# Reading a nanobody interface on a Nocardia carrier domain

The target is a carrier domain-containing protein from Nocardia, and the sequence here may be just one domain of it. The site spans several helical segments and neighboring loops, mixing hydrophobic, polar and acidic side chains.

Target sequence: MTAAFVVGERVSEMFRRGLHVTEIDVDIPLLDYGLDSVRSAELVIELERAFGVEITDAEAAELYTARDVIDCVTTKMGHTGVGA

The binder is a 122-residue nanobody (VHH), which starts as: EVQLVESGGGVVQPGGSLRLSCAASGFTFSNYVMYWYRQAAGIERELIASIADDGSTYYVDSVKGRFTISRDNSENTMYLQMNSLRAEDTGLYYCAAVDARNRGLGGITDYWGQGTLVTVSS

Folding the sequences together gives this model.
């Protein structure tokens, strides 16, 4: 399995649990599933803890979908070949 | 000042219907994603439906097919039509708004109403 695939499964599960939904489409805006300022901050903290990465406020502001999150975390972990 | 004011709650028998309204002021309504949340006694507030600034909708499985979210940007009002109500639908219903132009996990600007009570009892 690629790092992006493993990250994708973990991120999807975190968001299903954190947003209290049964399914997450990685390309649908996270706002559609119900974000508030507290829930979004908690999710960022959980991502940082789970993957051992740091996500700045500026970076977090650009994470619109679960796919954006997966790409961000994967890049920070240095396991995929697509660079920024 | 921003205000979200819910109305339309009440007591209804199982199988009945209610229509909730959320009147908004103090911001450009058409730029916001609007939400209905529900809080039953002793339970954390849960999302039940959303309607985006472009009109797209999302429903949690427990209400899909029974509830319809809608918005009227000309009246700065969001609605929730609740049909086939069940005892488990009892709770305090909140509307919420999030600025769609701040779409990411960081920097969410959110507003909340005070809630309207829905009681489904025989």
């Amino acid at each position: 399995m690629t790092a992006a695939f493993v990250v994708g499964e973990r991120v999807s599960e975190m968001f299903r649990r954190g947003l209290h939904v049964t399914e997450i489409d990685v390309d649908i805006p996270l706002l559609d599933y119900g974000l508030d300022s507290v829930r979004s901050a908690e999710l960022v903290i959980e991502l940082e803890r789970a993957f051992g990465v740091e996500i700045t406020d500026a970076e977090a502001a650009e994470l619109y979908t679960a796919r954006d999150v997966i790409d961000c975390v994967t890049t920070k972990m240095g396991h995929t070949g697509v660079g920024a | 000042e921003v205000q979200l004011v819910e109305s339309g709650g009440g007591v209804v028998q199982p199988g009945g219907s209610l229509r909730l309204s959320c009147a908004a002021s103090g911001f450009t309504f058409s730029n916001y994603v609007m939400y209905w949340y529900r809080q039953a006694a002793g339970i954390e507030r849960e999302l039940i439906a959303s309607i985006a600034d472009d009109g797209s909708t999302y429903y949690v499985d427990s209400v899909k097919g029974r509830f319809t979210i809608s918005r009227d940007n000309s009246e700065n009002t969001m609605y929730l039509q609740m049909n086939s109500l069940r005892a488990e639908d009892t709770g305090l219903y909140y509307c919420a708004a999030v600025d769609a132009r701040n779409r990411g996990l960081g920097g969410i600007t959110d507003y909340w109403g005070q809630g309207t009570l829905v009681t489904v009892s025989s």

Numbering runs sequentially along each chain and follows no antibody scheme. Every structure and outcome here comes from computation, with nothing measured in a lab. Each variant makes one edit to the incumbent, the best design so far.

## 1. S56R

Problem: Binder S56, in CDR2, only grazes target D32. Would the S56R variant outcompete the starting design?

Solution: Yes, it is predicted to, and it becomes the incumbent. R56 rests against target P29 and D32 and forms a salt bridge with D32. The gain likely comes from a long, positive side chain reaching an acid that serine hardly meets.

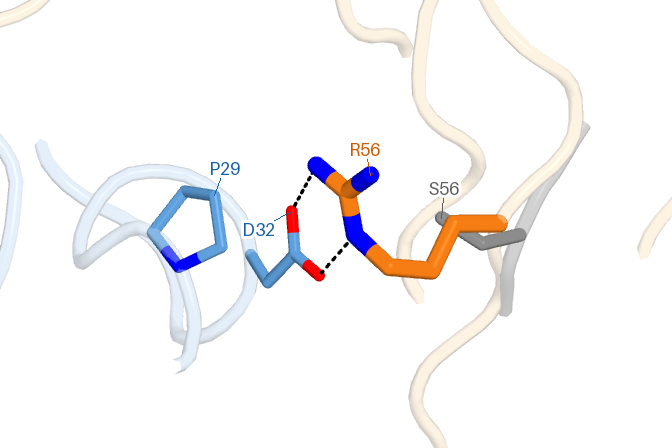
S56R beside target P29 and D32, with the old side chain gray, the new one orange and target residues blue. Only one of the repeated predictions is pictured each time, with dashes for its possible hydrogen bonds; a bond that most other predictions lack is treated as absent in the text.

## 2. Y35L

Problem: Binder Y35, in CDR1, lies against target L31 and G34 and hydrogen-bonds to the L31 backbone. Should Y35L bind better or worse than the incumbent?

Solution: Far worse, by prediction. Leucine keeps only the G34 contact. Binder R56 also loses its packing, while binder L105 trades target L30 for A60. Leucine probably lacks both the reach and the hydroxyl needed here.

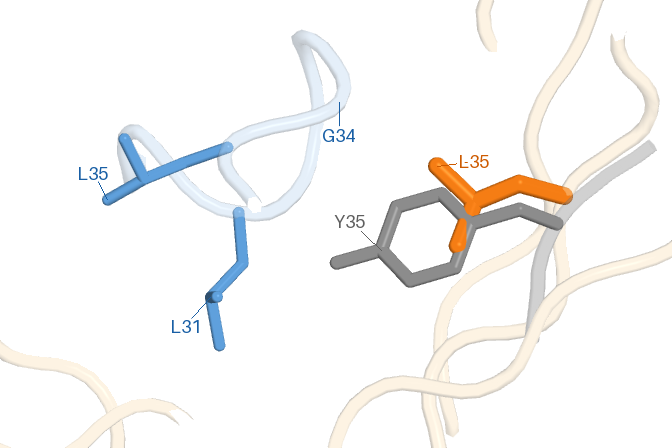
Y35L with target L31, G34 and L35.

## 3. I108L

Problem: Binder I108, in CDR3, touches target D36 and S37. Is the I108L variant worth pursuing for binding?

Solution: Not for binding, which is predicted to stay about the same, so I108 remains. Leucine keeps both contacts and adds target L31, L35 and S40. Touching more residues does not necessarily improve a design.

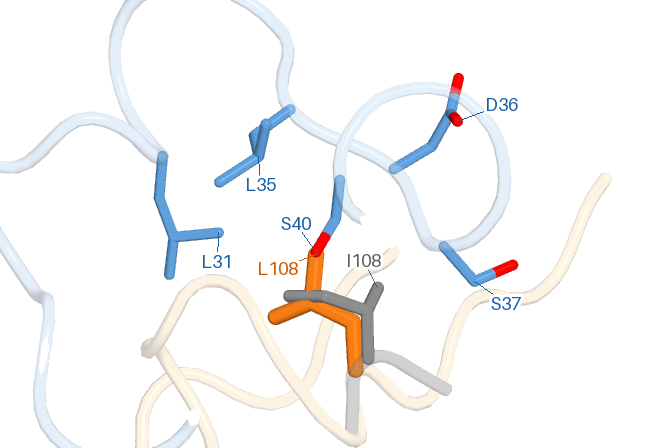
I108L with target L31, L35, D36, S37 and S40.

## 4. V98T

Problem: Binder V98, in CDR3, sits against target L31. Would the V98T variant outcompete the incumbent?

Solution: No, it is predicted to lose. Threonine still meets L31, so the contacts alone do not explain the drop. It resembles valine in shape, but its hydroxyl may be a poor neighbor for a hydrophobic leucine.

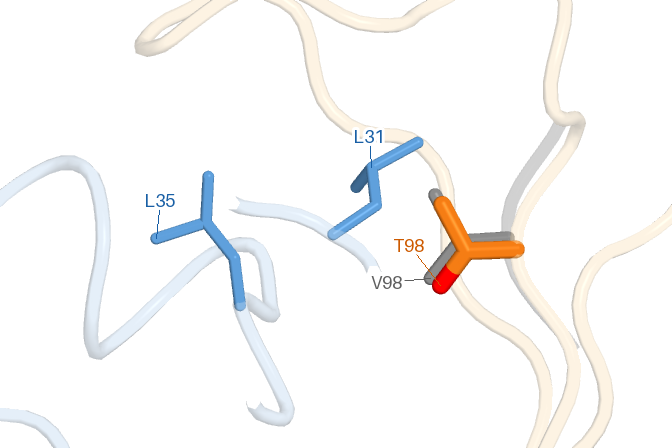
V98T with target L31 and L35.

## 5. G106I

Problem: Binder G106, in CDR3, shares a backbone-to-backbone hydrogen bond with target A60. If you were to order G106I, should you expect better or worse binding?

Solution: Neither; computed binding is about level, and G106 stays. Isoleucine contacts target D57, A60 and A61, but the A60 hydrogen bond disappears, as does one between binder L105 and target L63. Gains and losses may cancel.

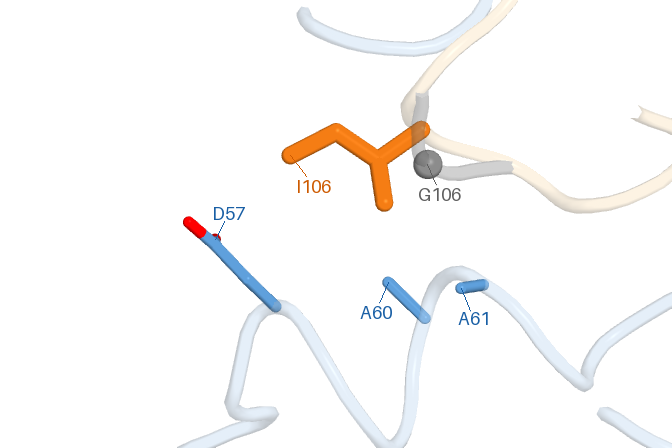
G106I with target D57, A60 and A61.

## 6. A52L

Problem: Binder A52, in CDR2, just brushes target D32. Is the A52L variant worth pursuing?

Solution: No, it is predicted to bind far worse. The complex has no reliable modelled arrangement, so new contacts cannot be read. One possibility is that leucine is too bulky for the space beside D32.

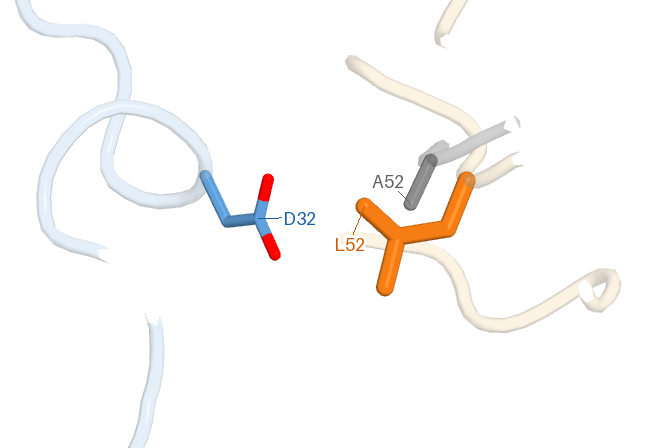
A52L with target D32.

## 7. Y35F

Problem: Binder Y35 contacts target L31 and G34 and hydrogen-bonds to the L31 backbone. Would Y35F, which removes only the hydroxyl, outcompete the incumbent?

Solution: No, it is expected to lose. The ring keeps both contacts, but the hydrogen bond is gone. Elsewhere, binder L105 gains target A60, binder I108 gains target L35, and binder R56 stops packing against target D32. The drop is smaller than with leucine, suggesting that ring and hydroxyl both contribute.

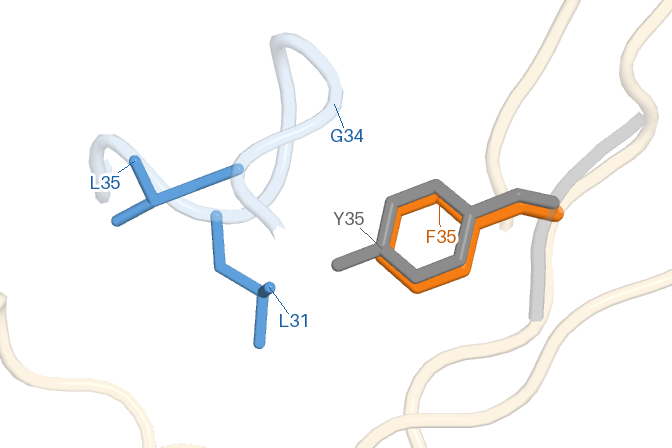
Y35F with target L31, G34 and L35.

## 8. G104W

Problem: Binder G104, in CDR3, makes faint contact with target L35, A60, A61, L63 and Y64. Does G104W bind better or worse than the incumbent?

Solution: Worse; predicted binding drops steeply. The nanobody cannot be placed with confidence, leaving no contacts to interpret. A glycine with so many close neighbors may have no room for tryptophan.

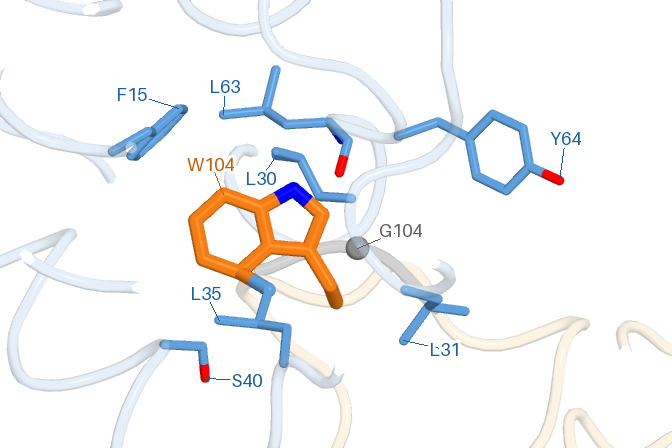
G104W with target F15, L30, L31, L35, S40, L63 and Y64.

## 9. G104K

Problem: Lysine is slimmer and more flexible than tryptophan. At the same binder glycine, which skims target L35, A60, A61, L63 and Y64, is G104K worth pursuing?

Solution: No, modelled binding is far worse. K104 meets target A61, while binder V33 loses target L31 and binder L105 loses target L30. Both replacements suggest that the loop depends on glycine's small size or backbone freedom.

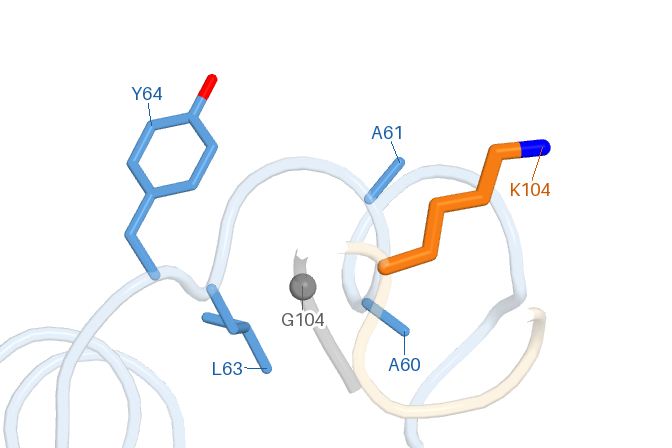
G104K with target A60, A61, L63 and Y64.

## 10. V33K

Problem: Binder V33, in CDR1, leans on target L31, next to the acidic target D32. Would the V33K variant outcompete the incumbent?

Solution: No, the prediction has it losing. Lysine hardly reaches L31 or D32, binder Y35 and V98 stop packing against L31, and binder R56 stops packing against D32. A salt bridge from binder E44 to target R39 and a contact from binder L105 to target A60 appear. The likely cost is disruption of the hydrophobic cluster around L31.

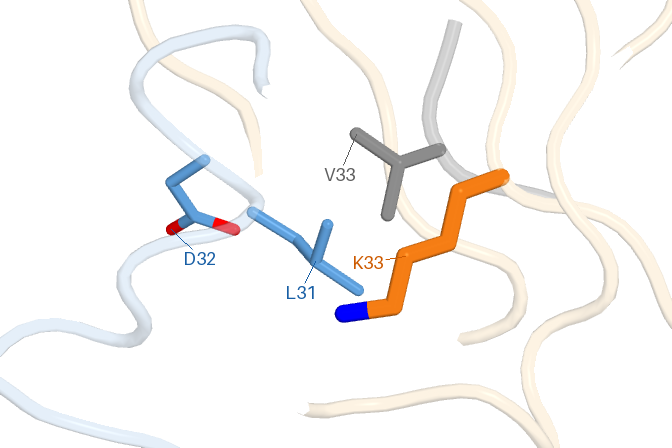
V33K with target L31 and D32.

## 11. I108V

Problem: Binder I108 lies against target D36 and S37, and I108V trims it by one carbon. Before ordering this variant, would you expect better or worse binding?

Solution: Worse; computed binding falls. Valine keeps both contacts, although binder D61, in the framework, loses its hydrogen bond to target T22. The local contacts offer no explanation, but leucine's tolerance hints that side-chain size matters.

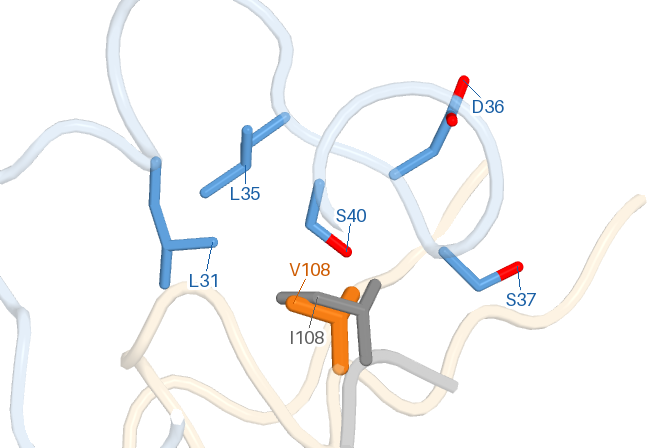
I108V with target L31, L35, D36, S37 and S40.

## 12. L105P

Problem: Binder L105, in CDR3, nestles among target L30, L35, S40 and V44. Its backbone hydrogen-bonds to target S40 and to the backbones of target A60 and L63. Is L105P worth pursuing?

Solution: No, it is predicted to bind worse. Proline touches target S40, V44 and L63 but gives up L30, L35 and those hydrogen bonds. Binder G106 switches its backbone bond from target A60 to S40. Proline's short ring and missing backbone NH probably both hurt.

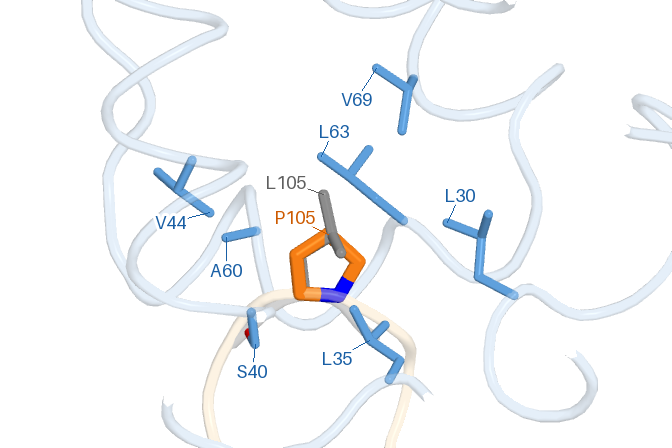
L105P with target L30, L35, S40, V44, A60, L63 and V69.

## 13. R103G

Problem: Binder R103, in CDR3, contacts target L31 and Y64 and hydrogen-bonds to Y64. Would the R103G variant outcompete the incumbent?

Solution: Yes, it is predicted to, and R103G joins S56R in the new incumbent. Glycine only grazes target L31, L35 and Y64, but the backbone of binder R101 now hydrogen-bonds to Y64, and binder I108 reaches L35. Binder D61 loses its bond to target T22. Removing the arginine may let CDR3 settle more comfortably against the target.

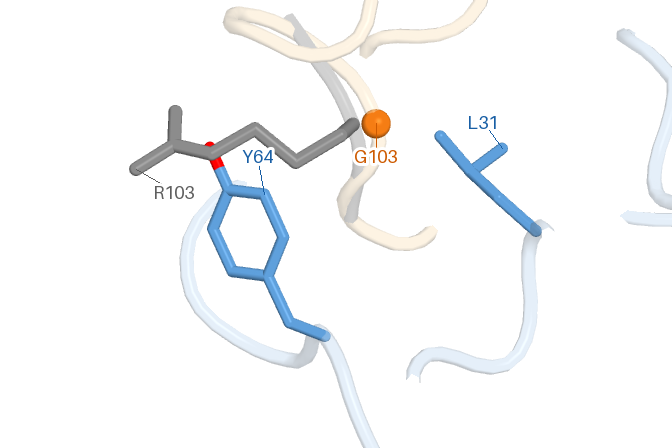
R103G with target L31 and Y64.

## 14. R56S

Problem: Binder R56 lies across target P29 and D32, forming a salt bridge with D32. With G103 now in the binder, does the reverse edit R56S give better or worse binding?

Solution: Worse, by prediction, so R56 stays. Serine makes only marginal contact with D32. The arginine's packing and charge pairing appear useful with either version of CDR3.

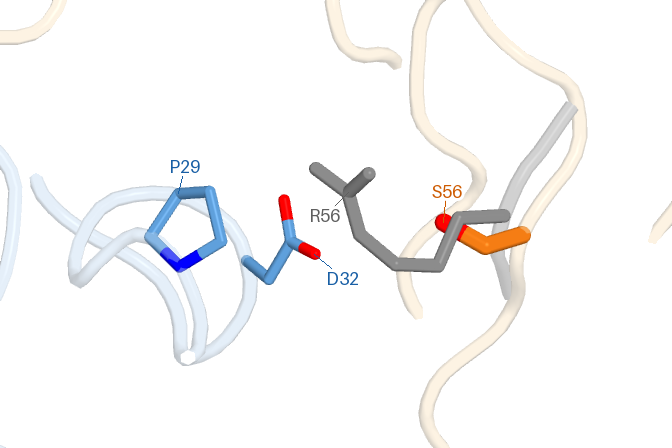
R56S with target P29 and D32.

## 15. S50D

Problem: Binder S50, in CDR2, hydrogen-bonds to the backbone of target D32. Is the S50D variant worth pursuing?

Solution: No, expected binding is weaker. Aspartate loses the bond and merely brushes target L31, D32 and G34. Binder L47 loses target Y33 and binder R56 loses its packing, though binder D110 gains packing against target S37. A charged aspartate cannot replace serine as a hydrogen-bond donor and may also repel D32.

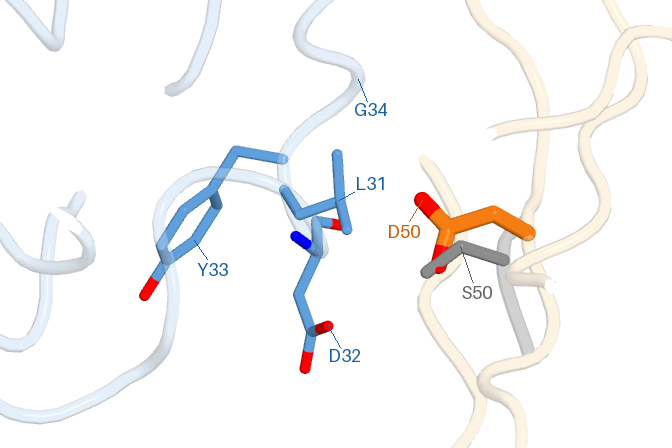
S50D with target L31, D32, Y33 and G34.

## 16. I108P

Problem: In the present incumbent, binder I108 touches target L31, L35, D36 and S37. Would the I108P variant outcompete it?

Solution: No, it is predicted to lose. Proline contacts target D36 and S40, leaving both leucines and S37. Taken with the valine and leucine variants, this suggests a need for a larger aliphatic side chain, though proline may also constrain the loop.

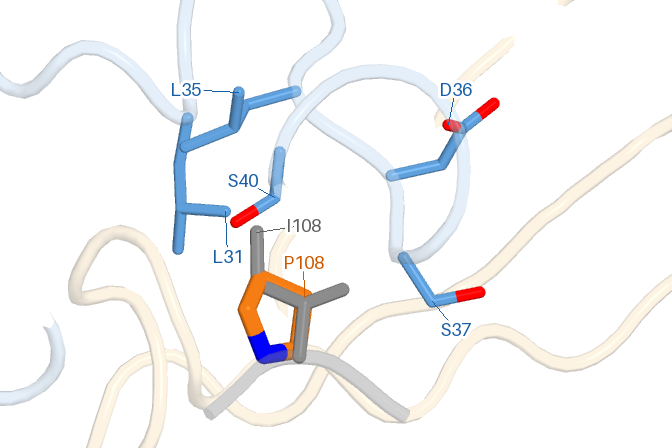
I108P with target L31, L35, D36, S37 and S40.

## 17. Y35I

Problem: Binder Y35 still rests on target L31 and G34 and hydrogen-bonds to the L31 backbone. Should Y35I bind better or worse than the incumbent?

Solution: Much worse, as modelled. Isoleucine makes no consistent target contact, and binder D110 stops packing against target D36. As with leucine, hydrophobicity alone seems a poor substitute for tyrosine's ring and hydroxyl.

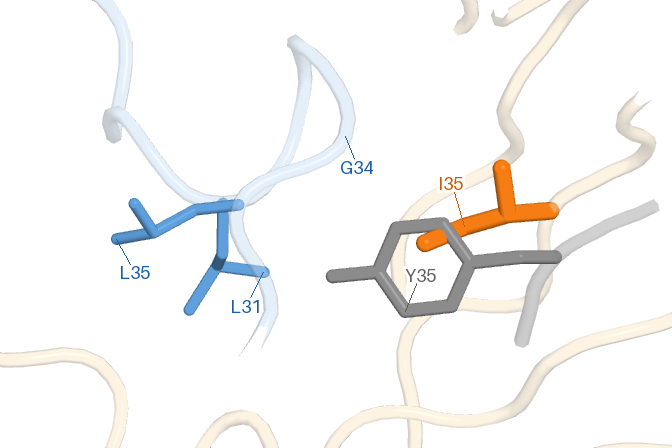
Y35I with target L31, G34 and L35.

## 18. G106T

Problem: Binder G106 now makes only light contact with target S40 and A60. Is the G106T variant worth pursuing?

Solution: Not for binding, which is essentially unchanged in the prediction, so G106 stays. Threonine meets target D57, A60 and A61, just as isoleucine does. This position seems to have room for a side chain but little to gain from either one.

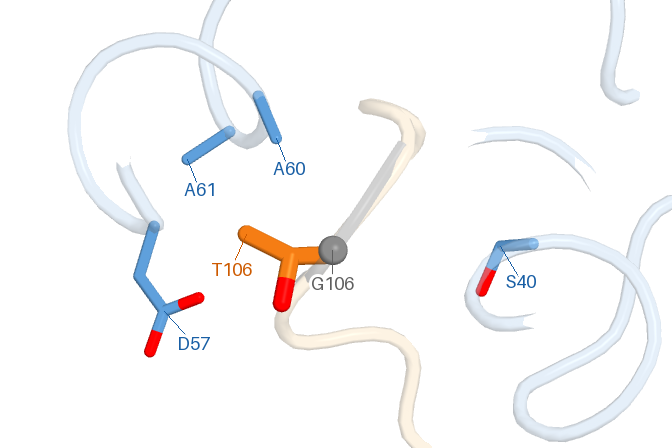
G106T with target S40, D57, A60 and A61.

## What the target wants from a binder

The best design carries S56R and R103G. It is predicted to bind far better than the start, with moderate confidence in the modelled interface.

Final sequence: EVQLVESGGGVVQPGGSLRLSCAASGFTFSNYVMYWYRQAAGIERELIASIADDGRTYYVDSVKGRFTISRDNSENTMYLQMNSLRAEDTGLYYCAAVDARNGGLGGITDYWGQGTLVTVSS

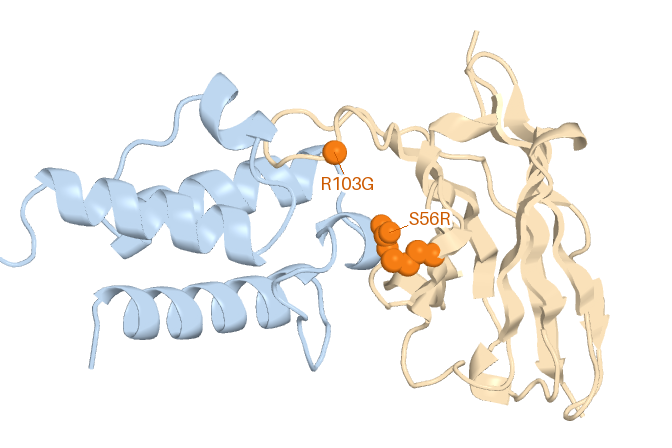
The whole final complex, with the target pale blue, the binder pale orange and the side chains that differ from the start as orange spheres.

The predictions favor a binder that surrounds target L31 with hydrophobic side chains and hydrogen-bonds to the nearby backbone. On the binder, that means valines at 33 and 98, tyrosine at 35 for both ring and hydroxyl, and serine at 50. Arginine at binder position 56 complements target D32. Binder Y37, L47, Y58, R101 and D110 also contact the target, but no variant tests them.

In CDR3, the predictions favor glycine at 103 and 104, leucine at 105 for its hydrophobic contacts and backbone hydrogen bonds, and isoleucine or leucine at 108. Position 106 accepts glycine, isoleucine or threonine about equally.

The binder edits to avoid, according to these predictions, are added bulk at 52 or 104, aliphatic replacements or loss of the hydroxyl at 35, lysine at 33, threonine at 98, aspartate at 50, proline at 105, and valine or proline at 108.